Scientist: The target is a bacterial HAD family hydrolase: MYTKGILFDFDGTLTVPGAIDFIKIKALLGCPPEVPILEFIESLDNHKQQRAYSLLDRHEEEAARISFPAQGAEDVIRELKKKDLPLGIITRNSLNAVLIALNNFDHVAADDFAIILTRDDGTPKPDPAGVVIAARKMGIVPEELLLVGDFSLDIIAGHAAGARTVLIVHDATRVIPPHPEPDYMIHHLRELIPLISPLTPILYRK

The starting binder is a nanobody, numbered sequentially along its chain: QVQLVESGGGLVQAGGSLRLSCAASGSILSGAIAGWYRQAPGKQRELVAAINKDGDTLYADSVKGRFTLSRDNAKNTVYLQMNSLKPEDTAVYYCNVRKGTDYWGQGTQVTVSS

Structure prediction before any mutation:
Amino acid sequence: MYTKGILFDFDGTLTVPGAIDFIKIKALLGCPPEVPILEFIESLDNHKQQRAYSLLDRHEEEAARISFPAQGAEDVIRELKKKDLPLGIITRNSLNAVLIALNNFDHVAADDFAIILTRDDGTPKPDPAGVVIAARKMGIVPEELLLVGDFSLDIIAGHAAGARTVLIVHDATRVIPPHPEPDYMIHHLRELIPLISPLTPILYRK
Amino acid sequence: QVQLVESGGGLVQAGGSLRLSCAASGSILSGAIAGWYRQAPGKQRELVAAINKDGDTLYADSVKGRFTLSRDNAKNTVYLQMNSLKPEDTAVYYCNVRKGTDYWGQGTQVTVSS
């Protein structure tokens, strides 16, 4: 089966992890450490939800200024574009945060992506709906999609949609058993090239 | 021709300090994101710190509060001040400049004895 499209998580996947201080944000919201932020906010009364989302948006936008491209990200994206592969982003962050972070990219802009699905579009990961929507926008079936992320929510969403999944491992000393298991585990985005084009994965530099 | 030349590495006891320098050729730092990565034996290369043209700085959690990244545009140089060094900081440190693509220095060894 050939990969005909690639869907990227944004934070920690196309960008270096660590820009967003999730511990600080959860503390400011009164969110327990083990509860995901979006799910916590949705449990609040409507007017509290608005204040919580405003606070989250501000912290995400501030963090986006230091959401720098991951090692090799721009080179890999350019190489994938040369192969005429449709690319997409799927993220639990706001669209504005993604656009701010893309200002740190020299050769990659929003127009390089066939679709950018964010918190503002609803149906966040681990719900597979966003993955299915992205495949449809790319003109492919989910089984032809490679979903690349750095967290369990990415793997859950991709598996439930029938996509193949790639986990980027940032810290080998912190072992988190993935369930369901990713189809591939990588340490650098350039490792995607052999997975997509087994014949000649040759030039991902310059 | 892009050249990044690191200096300032060495052997130091735990709790000590080192200052790494990265001198960049030409105007490569102008408008670029610059920083440091490190690689310990048997481990993957990881980000230590990065700074953009506006001075916005990202630090790895493991070095936050102990390391300070700065740039001197007049000297085309990036500095990493490393304080309160721990044995876990032992690695080869690589200067990195991203300007559409990644440029790398040769690496400088930092060894922190317990």
């Amino acid at each position: 089966m050939y990969t005909k499209g690639i869907l990227f998580d944004f934070d920690g996947t196309l960008t270096v992890p660590g820009a967003i201080d999730f511990i600080k944000i959860k503390a400011l919201l009164g969110c327990p450490p083990e509860v995901p932020i979006l799910e916590f906010i949705e449990s609040l009364d409507n007017h509290k939800q608005q204040r919580a989302y405003s606070l989250l948006d501000r912290h995400e936008e501030e963090a986006a200024r230091i959401s720098f491209p991951a090692q090799g990200a721009e080179d890999v994206i350019r190489e994938l574009k040369k192969k005429d592969l449709p690319l997409g982003i799927i993220t639990r962050n706001s669209l504005n945060a993604v656009l701010i972070a893309l200002n740190n990219f020299d050769h990659v802009a929003a127009d390089d992506f066939a679709i950018i699905l964010t918190r503002d579009d609803g149906t966040p990961k681990p719900d597979p709906a966003g993955v299915v929507i992205a495949a449809r926008k790319m003109g492919i079936v989910p089984e032809e999609l490679l979903l690349v992320g750095d967290f369990s929510l990415d793997i859950i969403a991709g598996h439930a949609a029938g996509a193949r999944t790639v986990l980027i491992v940032h810290d080998a000393t912190r072992v988190i058993p993935p369930h369901p298991e990713p189809d591939y585990m990588i340490h650098h985005l350039r490792e995607l090239i052999p997975l997509i084009s087994p014949l000649t994965p040759i030039l991902y530099r310059k | 021709q892009v050249q990044l030349v690191e200096s300032g590495g060495g052997l130091v006891q735990a709790g000590g300090s080192l200052r790494l320098s990265c001198a960049a050729s030409g105007s490569i730092l102008s408008g670029a994101i610059a920083g440091w990565y490190r690689q310990a034996p048997g481990k993957q290369r990881e980000l230590v710190a990065a700074i953009n043209k506006d001075g916005d700085t990202l630090y790895a959690d493991s070095v936050k509060g102990r390391f300070t990244l700065s740039r001197d545009n007049a000297k085309n140089t990036v500095y990493l001040q490393m304080n309160s060094l721990k044995p876990e900081d032992t690695a080869v440190y690589y200067c990195n400049v991203r300007k559409g693509t990644d440029y790398w220095g040769q690496g400088t060894q930092v060894t922190v004895s317990s």

How does it sit?

Colleague: All structures and binding outcomes here are computed predictions, not measurements. Binder I33 in CDR1 and A50, N52 and L58 in CDR2 surround target F68, while binder D56 forms a salt bridge with target R65. CDR3 meets target P69, G72, D75, R78 and D106. Framework residues Q44, L47 and W104 rest against target H187, V16 and Q71, respectively.

Scientist: Binder I33 touches target F68 and N104. What is the predicted effect of I33->L?

Colleague: Negative. Leucine keeps target F68 but trades N104 for P69. Moving the side chain's branch point may spoil the fit.

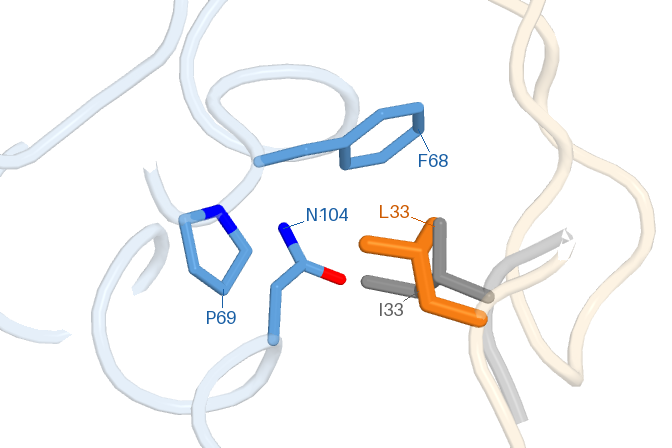
I33->L beside target F68, P69 and N104, with the old side chain gray, the new one orange and target residues blue. Each close-up shows one of several predicted models, with close polar atoms joined by dashes; some don't hold up in repeat predictions, and the text doesn't count them.

Scientist: Binder R98 lies against target P69. What would you expect R98->S to do to binding?

Colleague: Probably weaken it greatly. No reliable placement emerges. Serine may be too short to reach the proline.

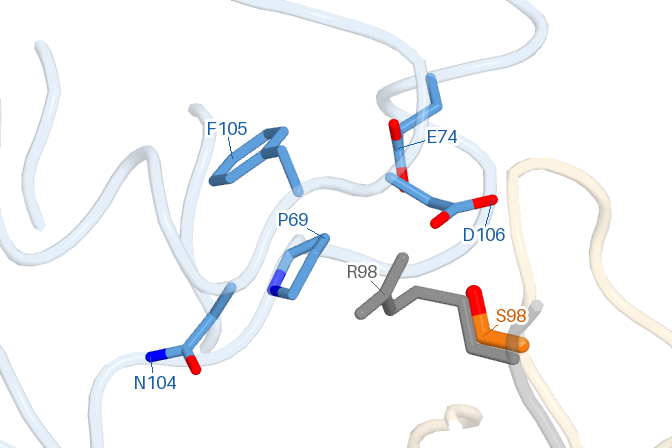
R98->S with target P69, E74 and N104.

Scientist: Binder I51 only grazes target F68. Which way does I51->M shift predicted affinity?

Colleague: Sharply downward, and the docking becomes uncertain. So faint a contact cannot explain that; perhaps flexible, unbranched methionine supports CDR2 less well.

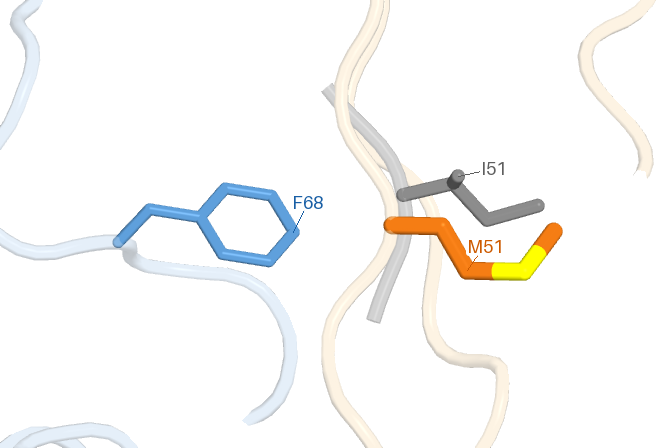
I51->M with target F68.

Scientist: Binder N52 rests on target F68. Which is predicted to bind more tightly, N52->D or the best design so far?

Colleague: The best design so far, still the starting one, by a wide margin. The variant has no dependable pose. Aspartate has a similar shape, but its charge may be costly to bury beside an aromatic ring.

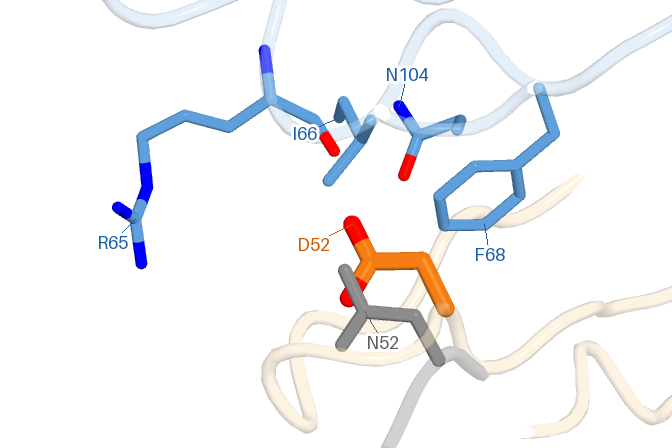
N52->D laid onto the earlier pose, near target R65, F68 and N104.

Scientist: What is the effect of N52->S, at that same contact with target F68?

Colleague: Strongly negative in the prediction, with no settled arrangement. Serine is neutral and polar, so asparagine's reach and amide group probably matter too.

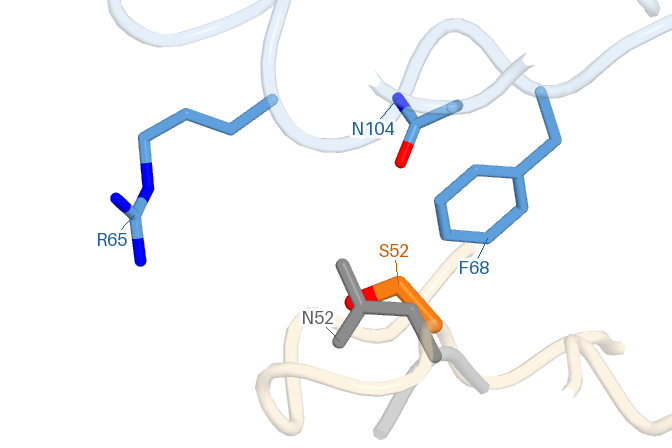
N52->S overlaid on the earlier pose, with target R65, F68 and N104.

Scientist: Back at binder I51, which skims target F68, what would you expect from I51->W?

Colleague: Probably much weaker binding. The binder's position becomes unclear, possibly because the bulky ring disturbs packing beneath CDR2.

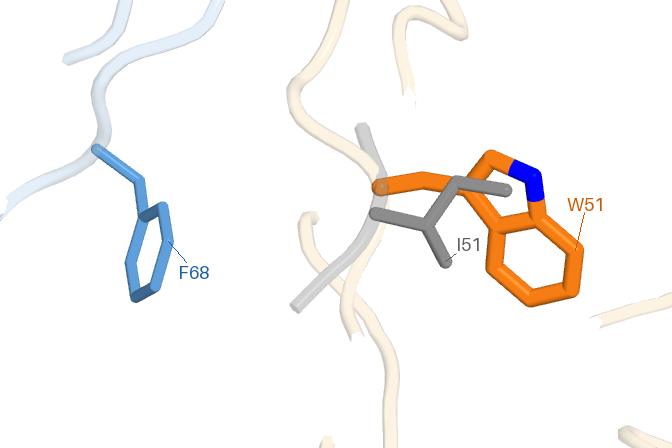
I51->W with target F68.

Scientist: Binder L58 contacts target V16, A19, I66 and F68. Predict the direction for L58->T.

Colleague: Downward; affinity likely drops steeply. No convincing complex forms in the model. Shorter, more polar threonine probably cannot cover this hydrophobic patch.

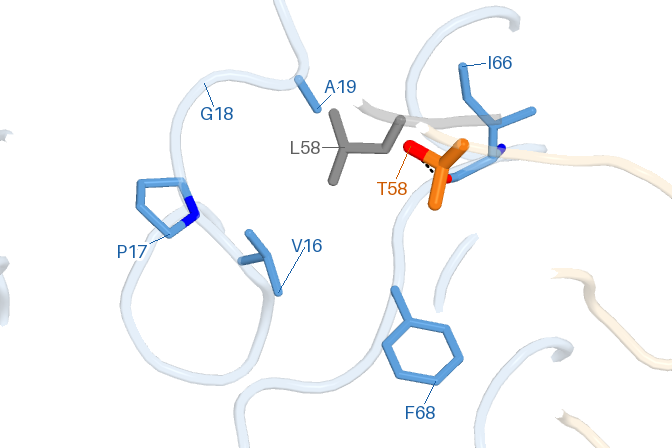
L58->T with target V16, A19, I66 and F68.

Scientist: I51->V shortens the binder residue that brushes target F68. Does the variant or the best design so far bind more tightly?

Colleague: The variant, by prediction, so it is carried forward. Valine also hardly meets target F68, so that contact doesn't explain the gain. Given methionine and tryptophan, a compact, beta-branched residue may seat CDR2 best.

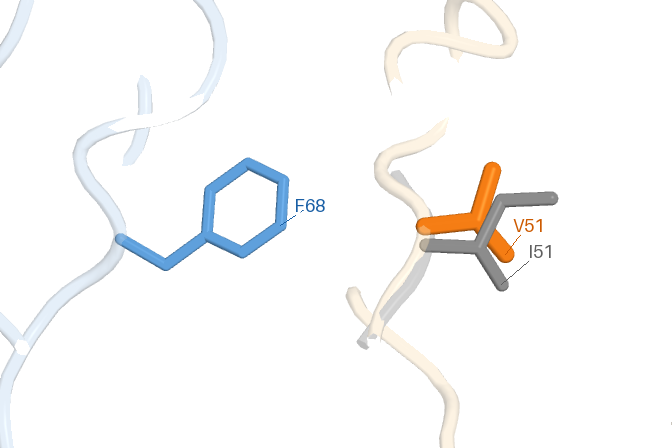
I51->V with target F68.

Scientist: In this design, binder N52 touches target F68 and hydrogen bonds to target N104 and the R65 backbone. What is the predicted effect of N52->E?

Colleague: Strongly negative, leaving the pose unresolved. Glutamate is longer, charged and unable to donate a hydrogen bond, which probably disrupts that arrangement.

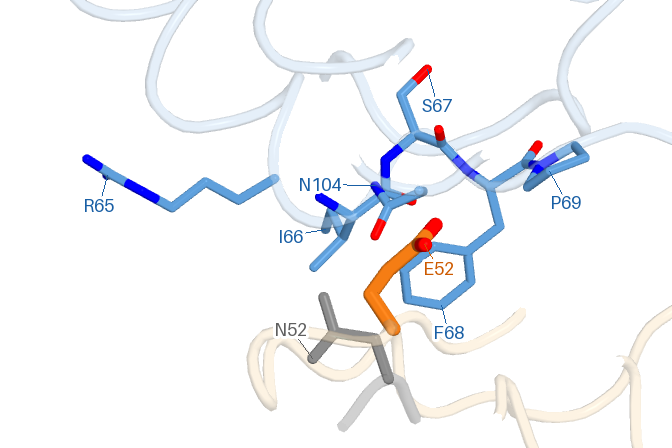
N52->E laid onto the earlier pose, near target R65, F68 and N104.

Scientist: The backbone of binder G100 hydrogen bonds to target R78 and D106. What should G100->A do to binding?

Colleague: Probably weaken it severely. There is no trustworthy docking. The loop may need a backbone shape that glycine adopts most easily.

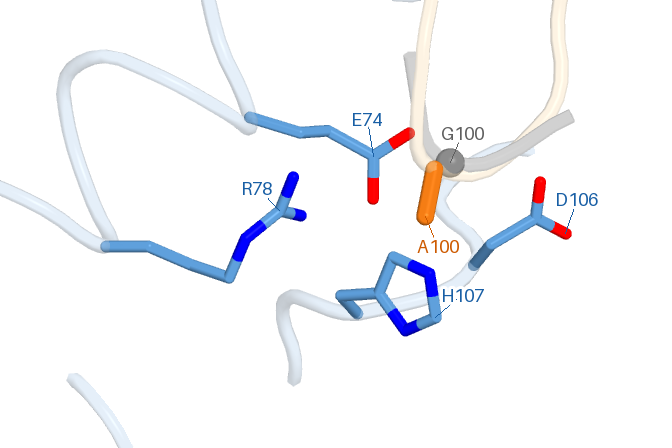
G100->A overlaid on the earlier pose, near target R78 and D106.

Scientist: Binder L58 now touches target V16, I66 and F68. Which way does L58->R move affinity?

Colleague: Upward; affinity likely rises, and the mutation joins I51->V. Arginine lies against target V16, A19, I66 and F68 and hydrogen bonds to the backbones of V16, P17 and I66. Its long stem seems to replace leucine's packing while its tip reaches backbone carbonyls. Binder Q44 also gains a hydrogen bond to the target V169 backbone.

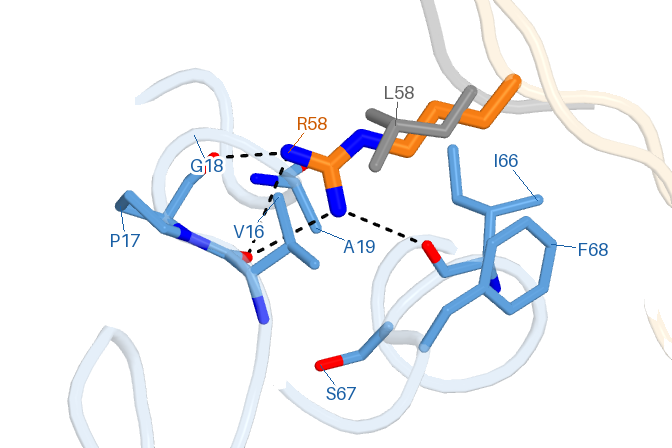
L58->R with target V16, P17, A19, I66 and F68.

Scientist: Binder G100 still bonds through its backbone to target R78 and D106. How does G100->R compare with the best design so far?

Colleague: The best design so far is predicted to bind more tightly. Arginine keeps those bonds and touches target H107, but brings positive charge near target R78. Repulsion may add to the cost of losing glycine. The contacts don't explain why alanine fares worse still.

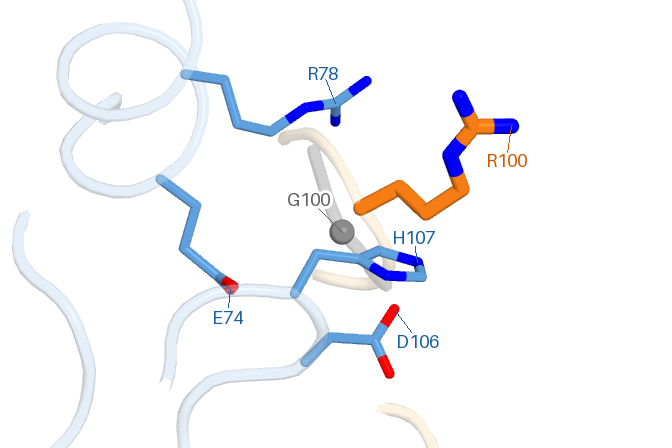
G100->R with target R78, D106 and H107.

Scientist: Binder R58 spans the hydrophobic patch and the target backbone at V16, P17 and I66. What is the effect of R58->A?

Colleague: Strongly negative, as modelled, with no clear binding position. As with threonine, the side chain is probably too short to fill the site.

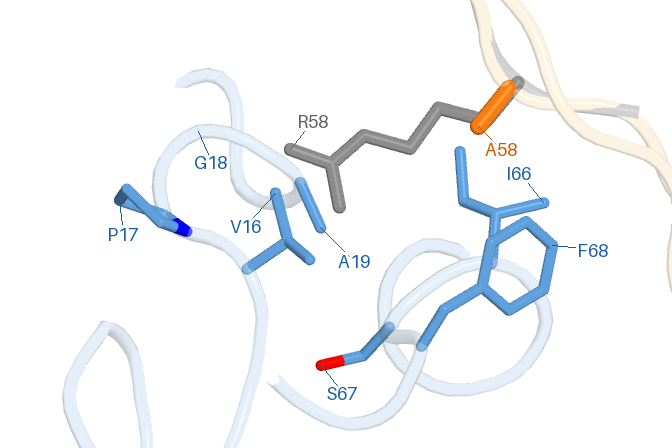
R58->A laid onto the earlier pose, near target V16, P17, I66 and F68.

Scientist: Binder A50 sits against target F68. What would you expect A50->G to do, if anything?

Colleague: Probably little, and alanine stays. Glycine scarcely reaches target F68, and binder N52 loses its packing there and its bond to target N104. Meanwhile binder L47 meets target F68, and binder K53 forms a salt bridge with target D106. The gains and losses may cancel.

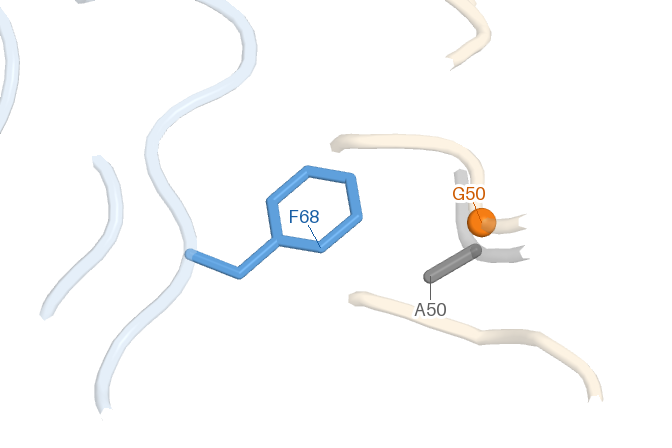
A50->G with target F68.

Scientist: Binder D102 hydrogen bonds to the target G72 backbone. Predict the direction for D102->G.

Colleague: Downward; affinity likely falls a long way, and the placement is doubtful. Losing the carboxylate probably removes an anchor, and glycine may loosen CDR3.

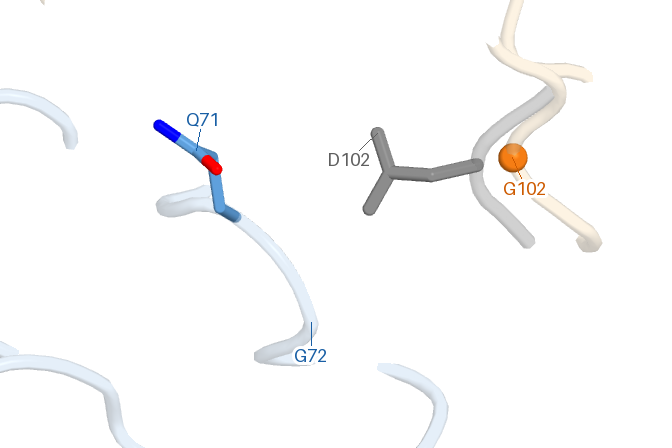
D102->G overlaid on the earlier pose, with target Q71 and G72.

Scientist: At this step, binder R98 hydrogen bonds to the target P69 backbone. Which binds more tightly, R98->Q or the best design so far?

Colleague: The variant is predicted to, and it is kept. Glutamine retains that bond and also presses against target P69. It seems long enough to reach, unlike serine, while fitting more snugly than arginine.

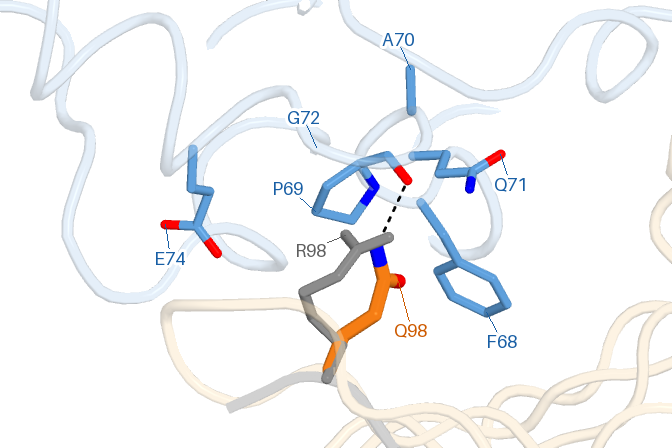
R98->Q with target F68, P69 and E74.

Scientist: What is the predicted effect of A50->T, where the binder's methyl group meets target F68?

Colleague: Strongly negative, without a credible pose. Since glycine is tolerated, branched threonine probably crowds a tight space.

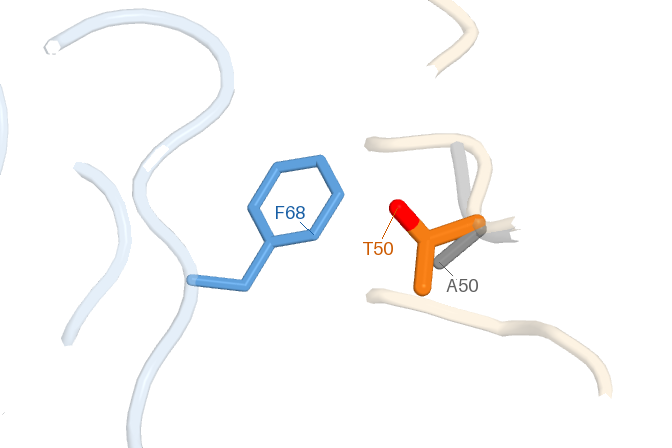
A50->T laid onto the earlier pose, beside target F68.

Scientist: Binder N52 still contacts target F68, N104 and the R65 backbone. What would you expect from N52->Y?

Colleague: Probably far weaker binding. The model cannot place the binder reliably. A large ring likely neither fits nor reproduces the amide's hydrogen bonds.

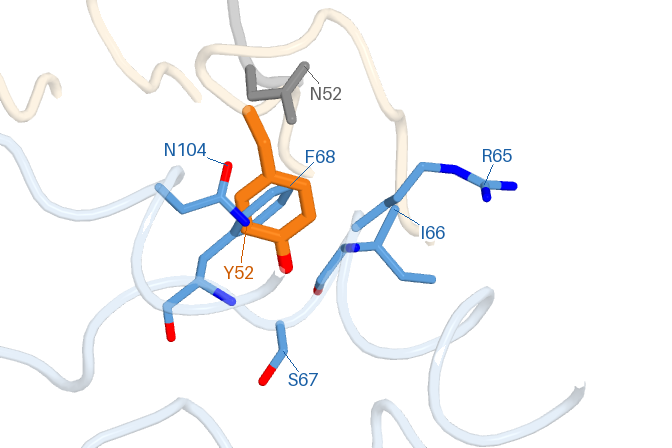
N52->Y overlaid on the earlier pose, near target R65, F68 and N104.

Scientist: Which design is best overall?

Colleague: I51->V/L58->R/R98->Q, which has a confidently modelled interface and is predicted to bind far better than the start: QVQLVESGGGLVQAGGSLRLSCAASGSILSGAIAGWYRQAPGKQRELVAAVNKDGDTRYADSVKGRFTLSRDNAKNTVYLQMNSLKPEDTAVYYCNVQKGTDYWGQGTQVTVSS

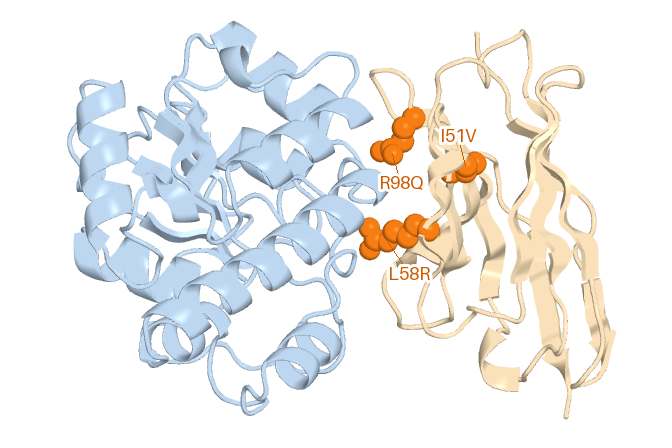
The final complex, target pale blue and binder pale orange, with I51->V/L58->R/R98->Q as orange spheres.

Scientist: What does this target want from a binder?

Colleague: The predictions favor close packing around target F68 and P69, combined with hydrogen bonds to the nearby target backbone. On the binder, arginine at 58 and glutamine at 98 supply both, as does asparagine at 52, where every replacement tried fares far worse. They also favor isoleucine at 33, a tiny residue at 50 and valine at 51, whose role is probably structural. In CDR3, glycine at 100 presents its backbone to target R78, and aspartate at 102 holds the target G72 backbone.

They argue against short side chains at binder 58 and 98, threonine at 50, long or bulky residues at 51, and replacing N52, G100 or D102.